# Mutating a nanobody against a DUF2147 domain-containing protein

An aspartate, set in a loop between a proline and a glutamine, marks the site on this target, a DUF2147 domain-containing protein.

Target sequence: MKRITALALSLAFAPLSAIAQDATGLWQSAPSEETGAYITVQIGACQGAPEERCGVIRGVFNADGTPGAQDIVGEPIIWGMEPDGAGAWSGGTIWAPDQDKTYNSKMELSGADLEVSGCVLFICRAQTWTRVN

Starting nanobody: QVQLQESGGGLVQAGGSLRLSCAASGNISRFSVMGWYRQAPGKEREFVASIVNSGGTKYADSVKGRFTISRDNAKNTVYLQMNSLKPEDTAVYYCAVKNSVFDLFGEPDRYWGQGTQVTVSS

The two are predicted to dock like this:
């Protein structure tokens, strides 16, 4: 009963938590510092591993939002992202198209943002992706 | 793999003009950044000009107002129109291209041409 009273404060927002707790959806990468270009990535459950998250490039855009080169559209960019607590995934891999290299990867939700990291040994760099839909 | 073919170099008198071309080919259909660098005898290779997909350009201070970079995306080709040439513009000019659409680590690797000699006589 007393725990139910605290429920009214927290649970009233349950629908938003489904979106805020899952990286599934369409995301926009940070614009390139040099060109302003960006990609969009569709994140969802990995085939054959429903708890894992995978991402496929859906689009490439110039700084002005017009379509850029389409060579990489449809390519996997993140995979093997295993749940690592609420709103976080680790143990994955990210492909950096500009260098054609892969890195160990993790990601974490923060509201409308997704922090996506690539790591080489002990050095990590991160981008903030924003939800498109 | 990517192949770059420069052309248009040569010998020209001071005050003259040359137009360099660089056609890119290979398994990449379009580059987000195309540009030119040059290396004079006994000097380090230096930036000359660049152009991005959307048409934005950058120039070294030493060439502003005299050189114009342009690109033909359908031909995957970059051009450098060099006007009012000076003896100090004498160098090997290198075409360079890269993709820059997703920054995560460091600068993207550049693909380099073999270079074309530009000689400006006084």
């Amino acid at each position: 009963m007393k725990r139910i009273t605290a429920l009214a404060l927290s649970l009233a927002f349950a629908p938003l938590s489904a979106i805020a707790q899952d990286a599934t959806g369409l995301w926009q990468s940070a614009p390139s510092e040099e060109t302003g270009a960006y990609i969009t990535v569709q994140i969802g459950a990995c085939q054959g591993a429903p708890e894992e998250r995978c991402g496929v490039i859906r689009g490439v855009f110039n700084a002005d939002g017009t379509p850029g080169a389409q060579d990489i559209v449809g390519e996997p960019i993140i995979w093997g992202m295993e749940p690592d607590g609420a709103g976080a995934w680790s143990g994955g891999t990210i492909w950096a198209p500009d260098q054609d290299k892969t890195y160990n990867s993790k990601m974490e939700l923060s509201g409308a943002d997704l922090e996506v990291s690539g790591c080489v040994l002990f050095i990590c760099r991160a981008q903030t992706w924003t939800r498109v839909n | 793999q990517v192949q770059l073919q420069e052309s248009g170099g040569g010998l020209v008198q001071a005050g003259g003009s040359l137009r360099l071309s660089c056609a890119a080919s290979g398994n990449i259909s379009r580059f987000s950044v195309m540009g030119w660098y040059r290396q004079a005898p006994g000097k380090e290779r230096e930036f000359v000009a660049s152009i991005v997909n959307s048409g934005g350009t950058k120039y070294a201070d030493s060439v502003k107002g005299r050189f114009t970079i342009s690109r033909d995306n359908a031909k995957n080709t970059v051009y450098l129109q060099m006007n009012s040439l000076k003896p100090e513009d004498t160098a090997v000019y290198y075409c360079a291209v890269k993709n820059s659409v997703f920054d995560l680590f460091g600068e993207p690797d550049r693909y380099w041409g073999q270079g074309t000699q530009v000689t400006v006589s006084s």

That aspartate is target D98. Numbering is sequential along each chain, with no antibody scheme. Nothing here is measured: structures and effects on binding are all a model's predictions.

Every mutation lies in the binder's loops, CDR1 to CDR3. Each mutant is compared with the parent, the best design so far.

## S29H and L104V

Problem: What do S29H in CDR1 and L104V in CDR3 do?

Solution: Predicted binding is weaker. In the parent, S29 hydrogen-bonds to target D71, and L104 rests against target I94 and Y103. The mutant cannot be placed reliably, so the cause stays open.

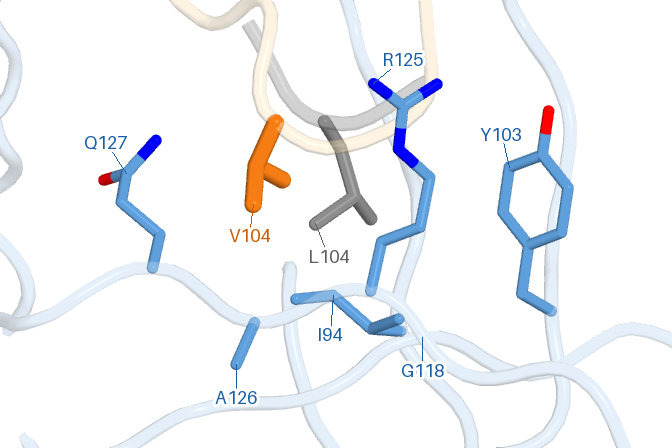
L104V, old side chain gray and new orange, with target I94, Y103 and Q127 in blue. Only one of the repeated predictions is pictured each time, with dashes for its possible hydrogen bonds; the text follows the consensus of the predictions, so the two can differ.

## R30L and S100D

Problem: How do R30L in CDR1 and S100D in CDR3 fare?

Solution: They are expected to hurt. Binder R30 touches target A69, and S100 hydrogen-bonds to target S32 and T35. The new contacts are uncertain, but a more negative binder may suit this acidic site poorly.

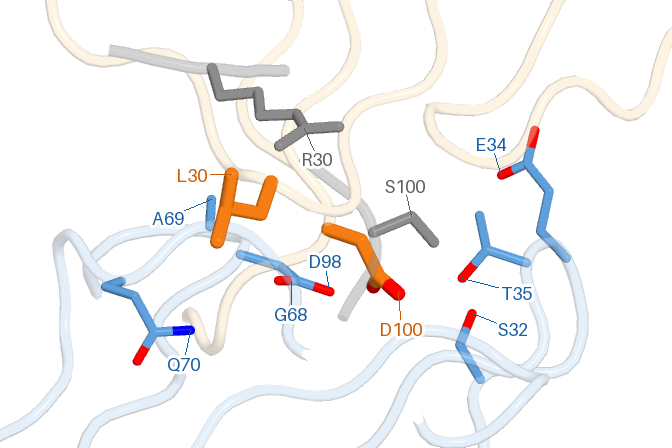
S100D and R30L on the parent's pose, with target S32, T35 and A69.

## V101A and P108G

Problem: What if V101A and P108G trim CDR3?

Solution: Predicted binding is much stronger, and this becomes the parent. A101 gives up valine's contact with target A37, keeps its backbone hydrogen bond to target D98 and adds one to T35. Where proline lay against target D98, G108 only grazes Q99.

The pose shifts: binder S100 loses its bonds to target S32 and T35, while binder R30 gains a salt bridge to target D71. A slimmer, more flexible loop may allow this reseating.

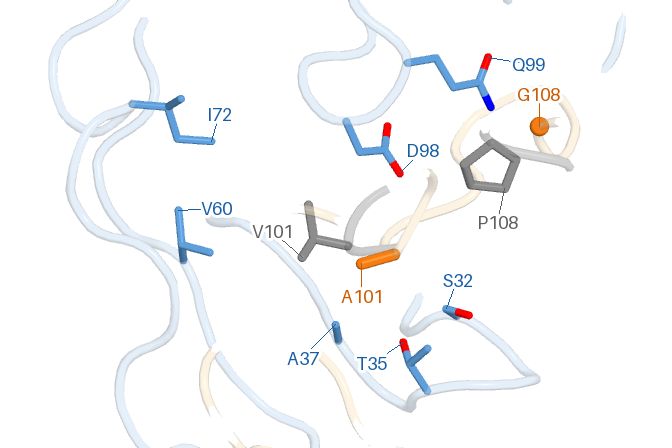
V101A and P108G with target T35, A37, D98 and Q99.

## F31W and V52L

Problem: What comes of larger side chains, F31W in CDR1 and V52L in CDR2?

Solution: The pair is expected to help and is carried forward. W31 keeps phenylalanine's contacts with target I72 and D98 and also reaches A69. L52, like valine, meets target T35. Together they probably bury more surface.

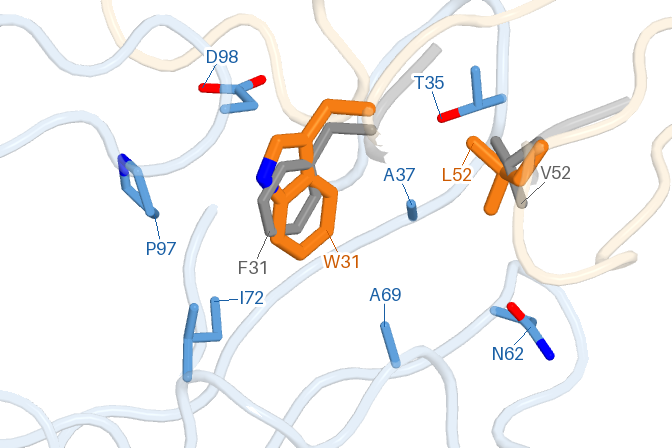
F31W and V52L with target T35, A69, I72 and D98.

## F102S and F105L

Problem: How does CDR3 respond to F102S and F105L?

Solution: Predicted binding is far weaker. Binder F102 normally nestles among target A37, Y38, I39, V60 and P97, while binder F105 covers a patch including target I94, Y103 and V116. No dependable pose emerges, but lost hydrophobic packing is a likely cause.

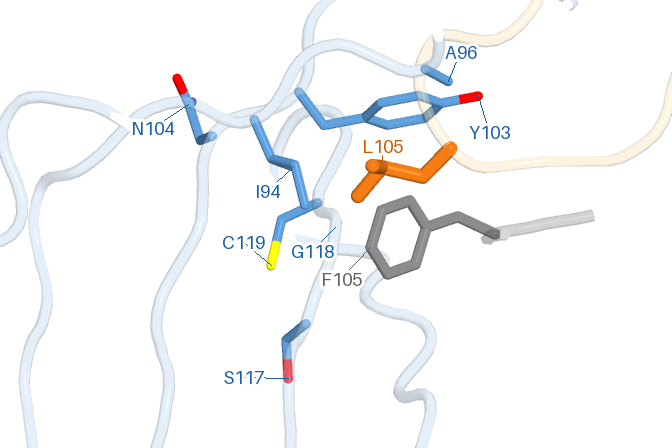
F105L on the parent's pose, with target I94, Y103 and G118.

## W31R and F105Q

Problem: What happens with polar replacements, W31R and F105Q?

Solution: They are expected to hurt badly. The parent's rings cover target I72 and I94, respectively, nonpolar surfaces that arginine and glutamine presumably match poorly. The mutant's own pose is unresolved.

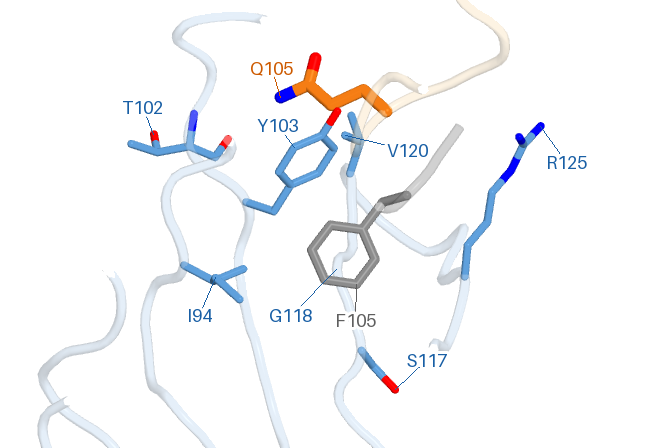
F105Q on the parent's pose, with target I94, Y103 and R125.

## W31Y and G108A

Problem: What follows from W31Y and G108A?

Solution: Much weaker binding is predicted. Y31 keeps target I72 and D98, trading A69 for a hydrogen bond to D71. A108 loses glycine's faint touch on target Q99. These modest changes do not explain so large a drop.

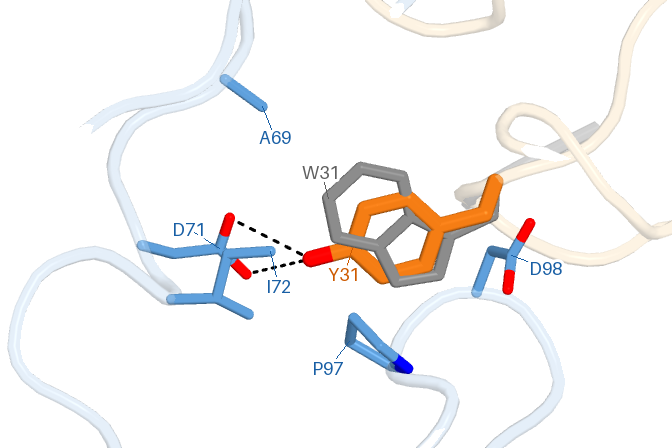
W31Y with target A69, D71 and I72.

## G56Y and G106E

Problem: What if two glycines gain side chains, G56Y in CDR2 and G106E in CDR3?

Solution: Predicted binding is stronger, making this the parent. G56 hardly reached target N62, whereas Y56 lies along N62, A63 and D64. E106 retains the backbone bond to target Q99, adding a salt bridge to target K101 and a hydrogen bond to Y103. Either mutation could supply the gain.

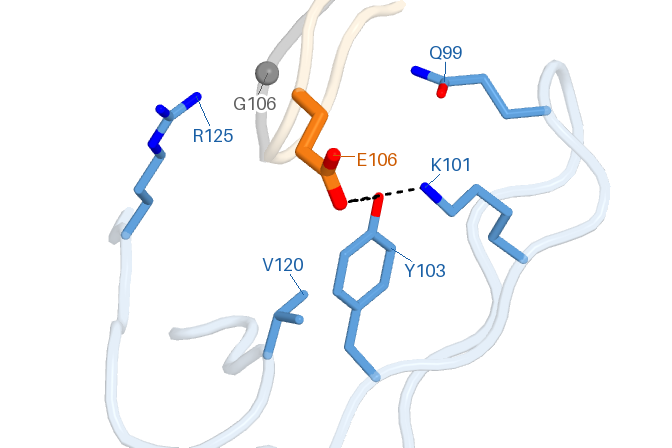
G106E with target Q99, K101 and Y103.

## N99S and F102I

Problem: How do N99S and F102I affect CDR3?

Solution: Predicted binding is essentially unchanged, and the parent stays. Binder position 99 skims target D98 either way. I102 holds target A37, Y38 and D98 but loses I39, V60 and P97. New contacts from binder W31 to target P97 may compensate.

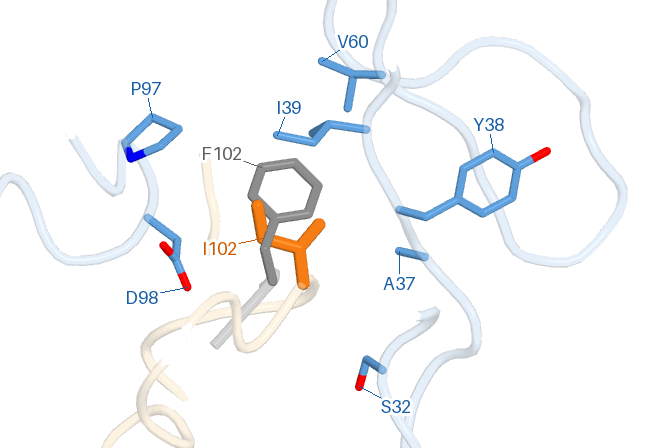
F102I with target A37, Y38, I39 and V60.

## N99R and D103G

Problem: What results when N99R and D103G make CDR3 more positive?

Solution: The mutations are expected to hurt. R99, like asparagine, scarcely meets the target. G103 removes a charge close to target E34 and D98, yet binder S100 and F102 lose some packing. Perhaps a looser loop outweighs the relieved repulsion.

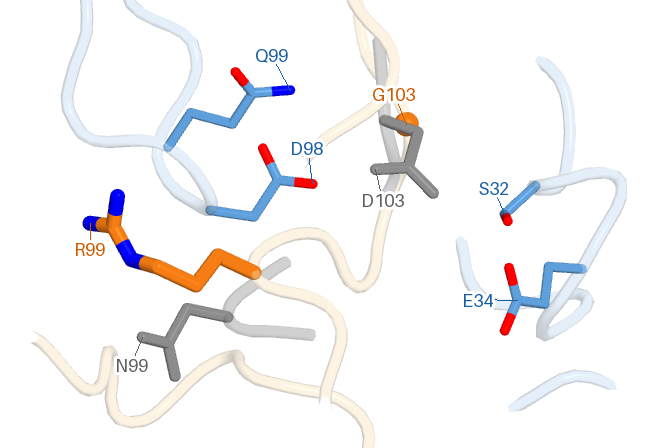
D103G and N99R with target E34, D98 and Q99.

## F105E and E106Y

Problem: What if ring and acid change places through F105E and E106Y?

Solution: Predicted binding weakens sharply. E105 leaves the hydrophobic patch for target Q99. Y106 takes over target I94, Y103 and G118, but the salt bridge to target K101 is gone. A ring one position along appears to be no substitute.

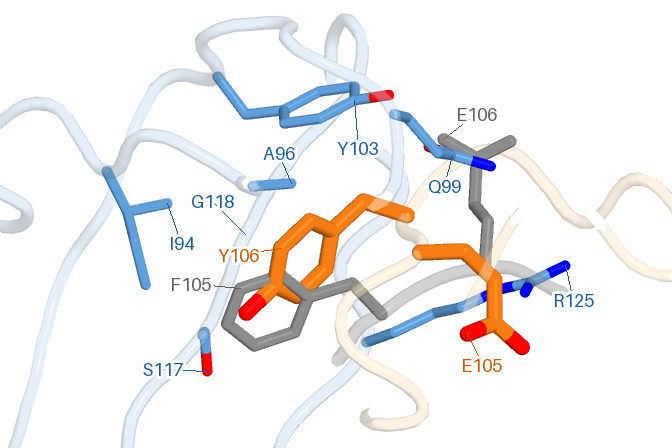
E106Y and F105E with target I94, Q99 and Y103.

## A101P and E106G

Problem: Where do A101P and E106G lead?

Solution: They are expected to hurt greatly. The backbone of A101 bonds to target S32, T35 and D98, and proline lacks an amide hydrogen to donate. Glycine cannot keep the bridge from E106 to target K101. Without a trustworthy pose, both explanations are inferences.

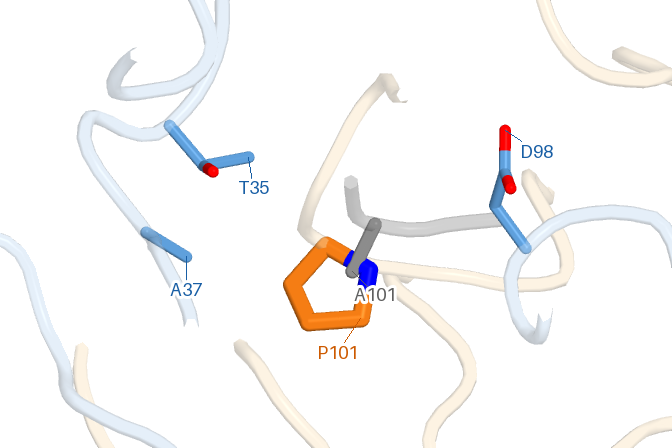
A101P on the parent's pose, with target T35, A37 and D98.

## R30I and F105T

Problem: What is the effect of R30I with F105T?

Solution: Predicted binding is much weaker. I30 merely brushes target D71, arginine's salt-bridge partner. T105 still meets target I94, Y103 and G118 but loses V116 and S117. Both losses plausibly matter.

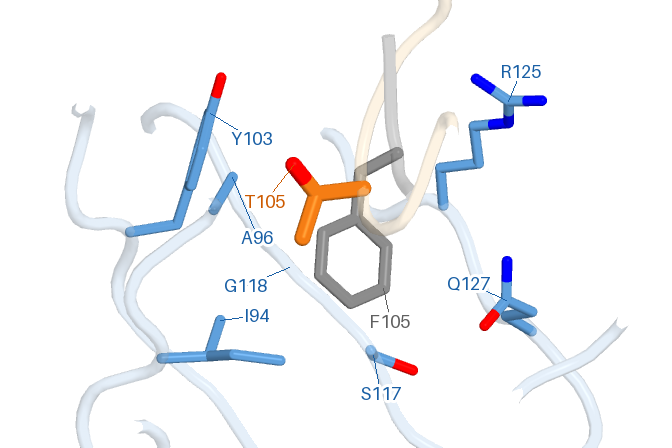
F105T with target I94, Y103, S117 and G118.

## L52Y and L104I

Problem: How does replacing two leucines, L52Y and L104I, turn out?

Solution: Far weaker binding is predicted. Y52 stays on target T35 and adds a hydrogen bond. I104 moves from target A96 and Q127 to I39, losing a backbone bond to Q127. Branching nearer the backbone may disturb CDR3, though tyrosine's bulk could also contribute.

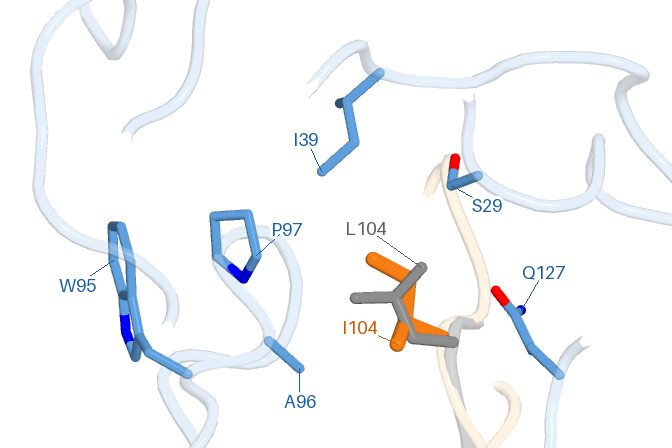
L104I with target I39, A96 and Q127.

## L52V and G108I

Problem: What does the reversion L52V do alongside G108I?

Solution: The combination is expected to hurt severely. V52 still touches target T35, and I108 meets target Q99 more fully than glycine, but binder S100 loses target D98 and Q99. A side chain at 108 may obstruct the loop's preferred shape.

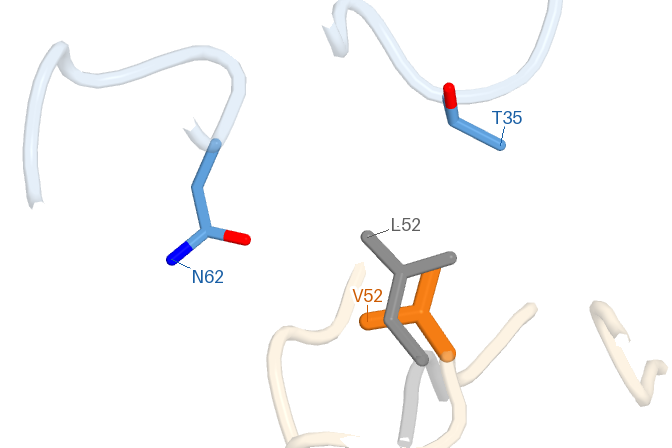
L52V with target T35 and N62.

## R30N and D103Y

Problem: What if R30N and D103Y remove two charges?

Solution: Predicted binding is far weaker. N30 replaces the salt bridge to target D71 with a hydrogen bond. Binder Y103 sheds aspartate's repulsion and bonds to target R125 and Q127, but binder F102 loses target Y38 and V60. The losses apparently outweigh the new bonds.

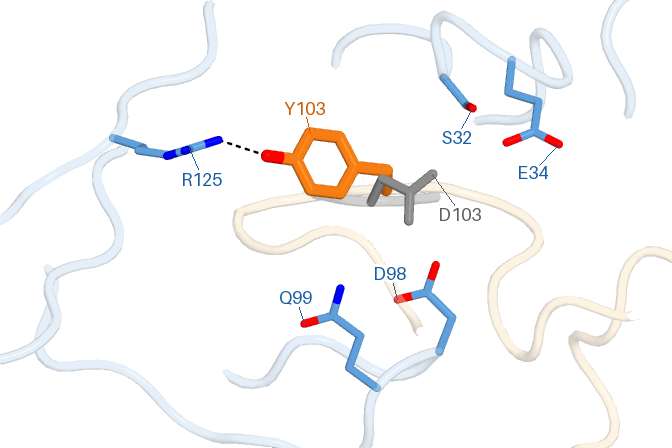
D103Y with target E34, D98 and R125.

## What this target wants

The best design carries F31W, V52L, G56Y, V101A, G106E and P108G, and its predicted binding is much stronger than the starting nanobody's.

Final sequence: QVQLQESGGGLVQAGGSLRLSCAASGNISRWSVMGWYRQAPGKEREFVASILNSGYTKYADSVKGRFTISRDNAKNTVYLQMNSLKPEDTAVYYCAVKNSAFDLFEEGDRYWGQGTQVTVSS

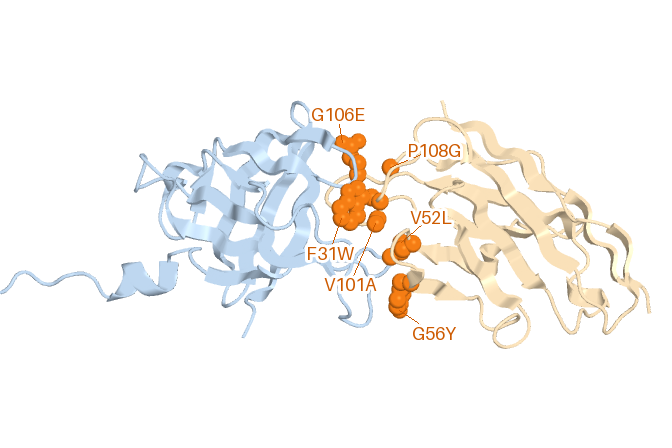
The final complex, target pale blue and binder pale orange, with mutated side chains as orange spheres.

The predictions favor a hydrophobic CDR3 core: F102 against target A37 to I39, L104 at target A96 and Q127, and F105 over target I94 and Y103. Isoleucine at binder position 102 is tolerated alongside N99S, whereas every mutant lacking F105 fares far worse.

Around that core, they favor small binder residues at 101 and 108, broad rings at 31 and 56, and leucine at 52. Charges seem most useful when paired: binder R30 with target D71, binder E106 with target K101, and binder K98 and R110 with target E34.

The predictions discourage polar replacements for F105, breaking the salt bridges at 30 or 106, valine or isoleucine at 104, and anything larger than glycine at 108. Because mutations come in pairs throughout, each single-position preference remains an inference.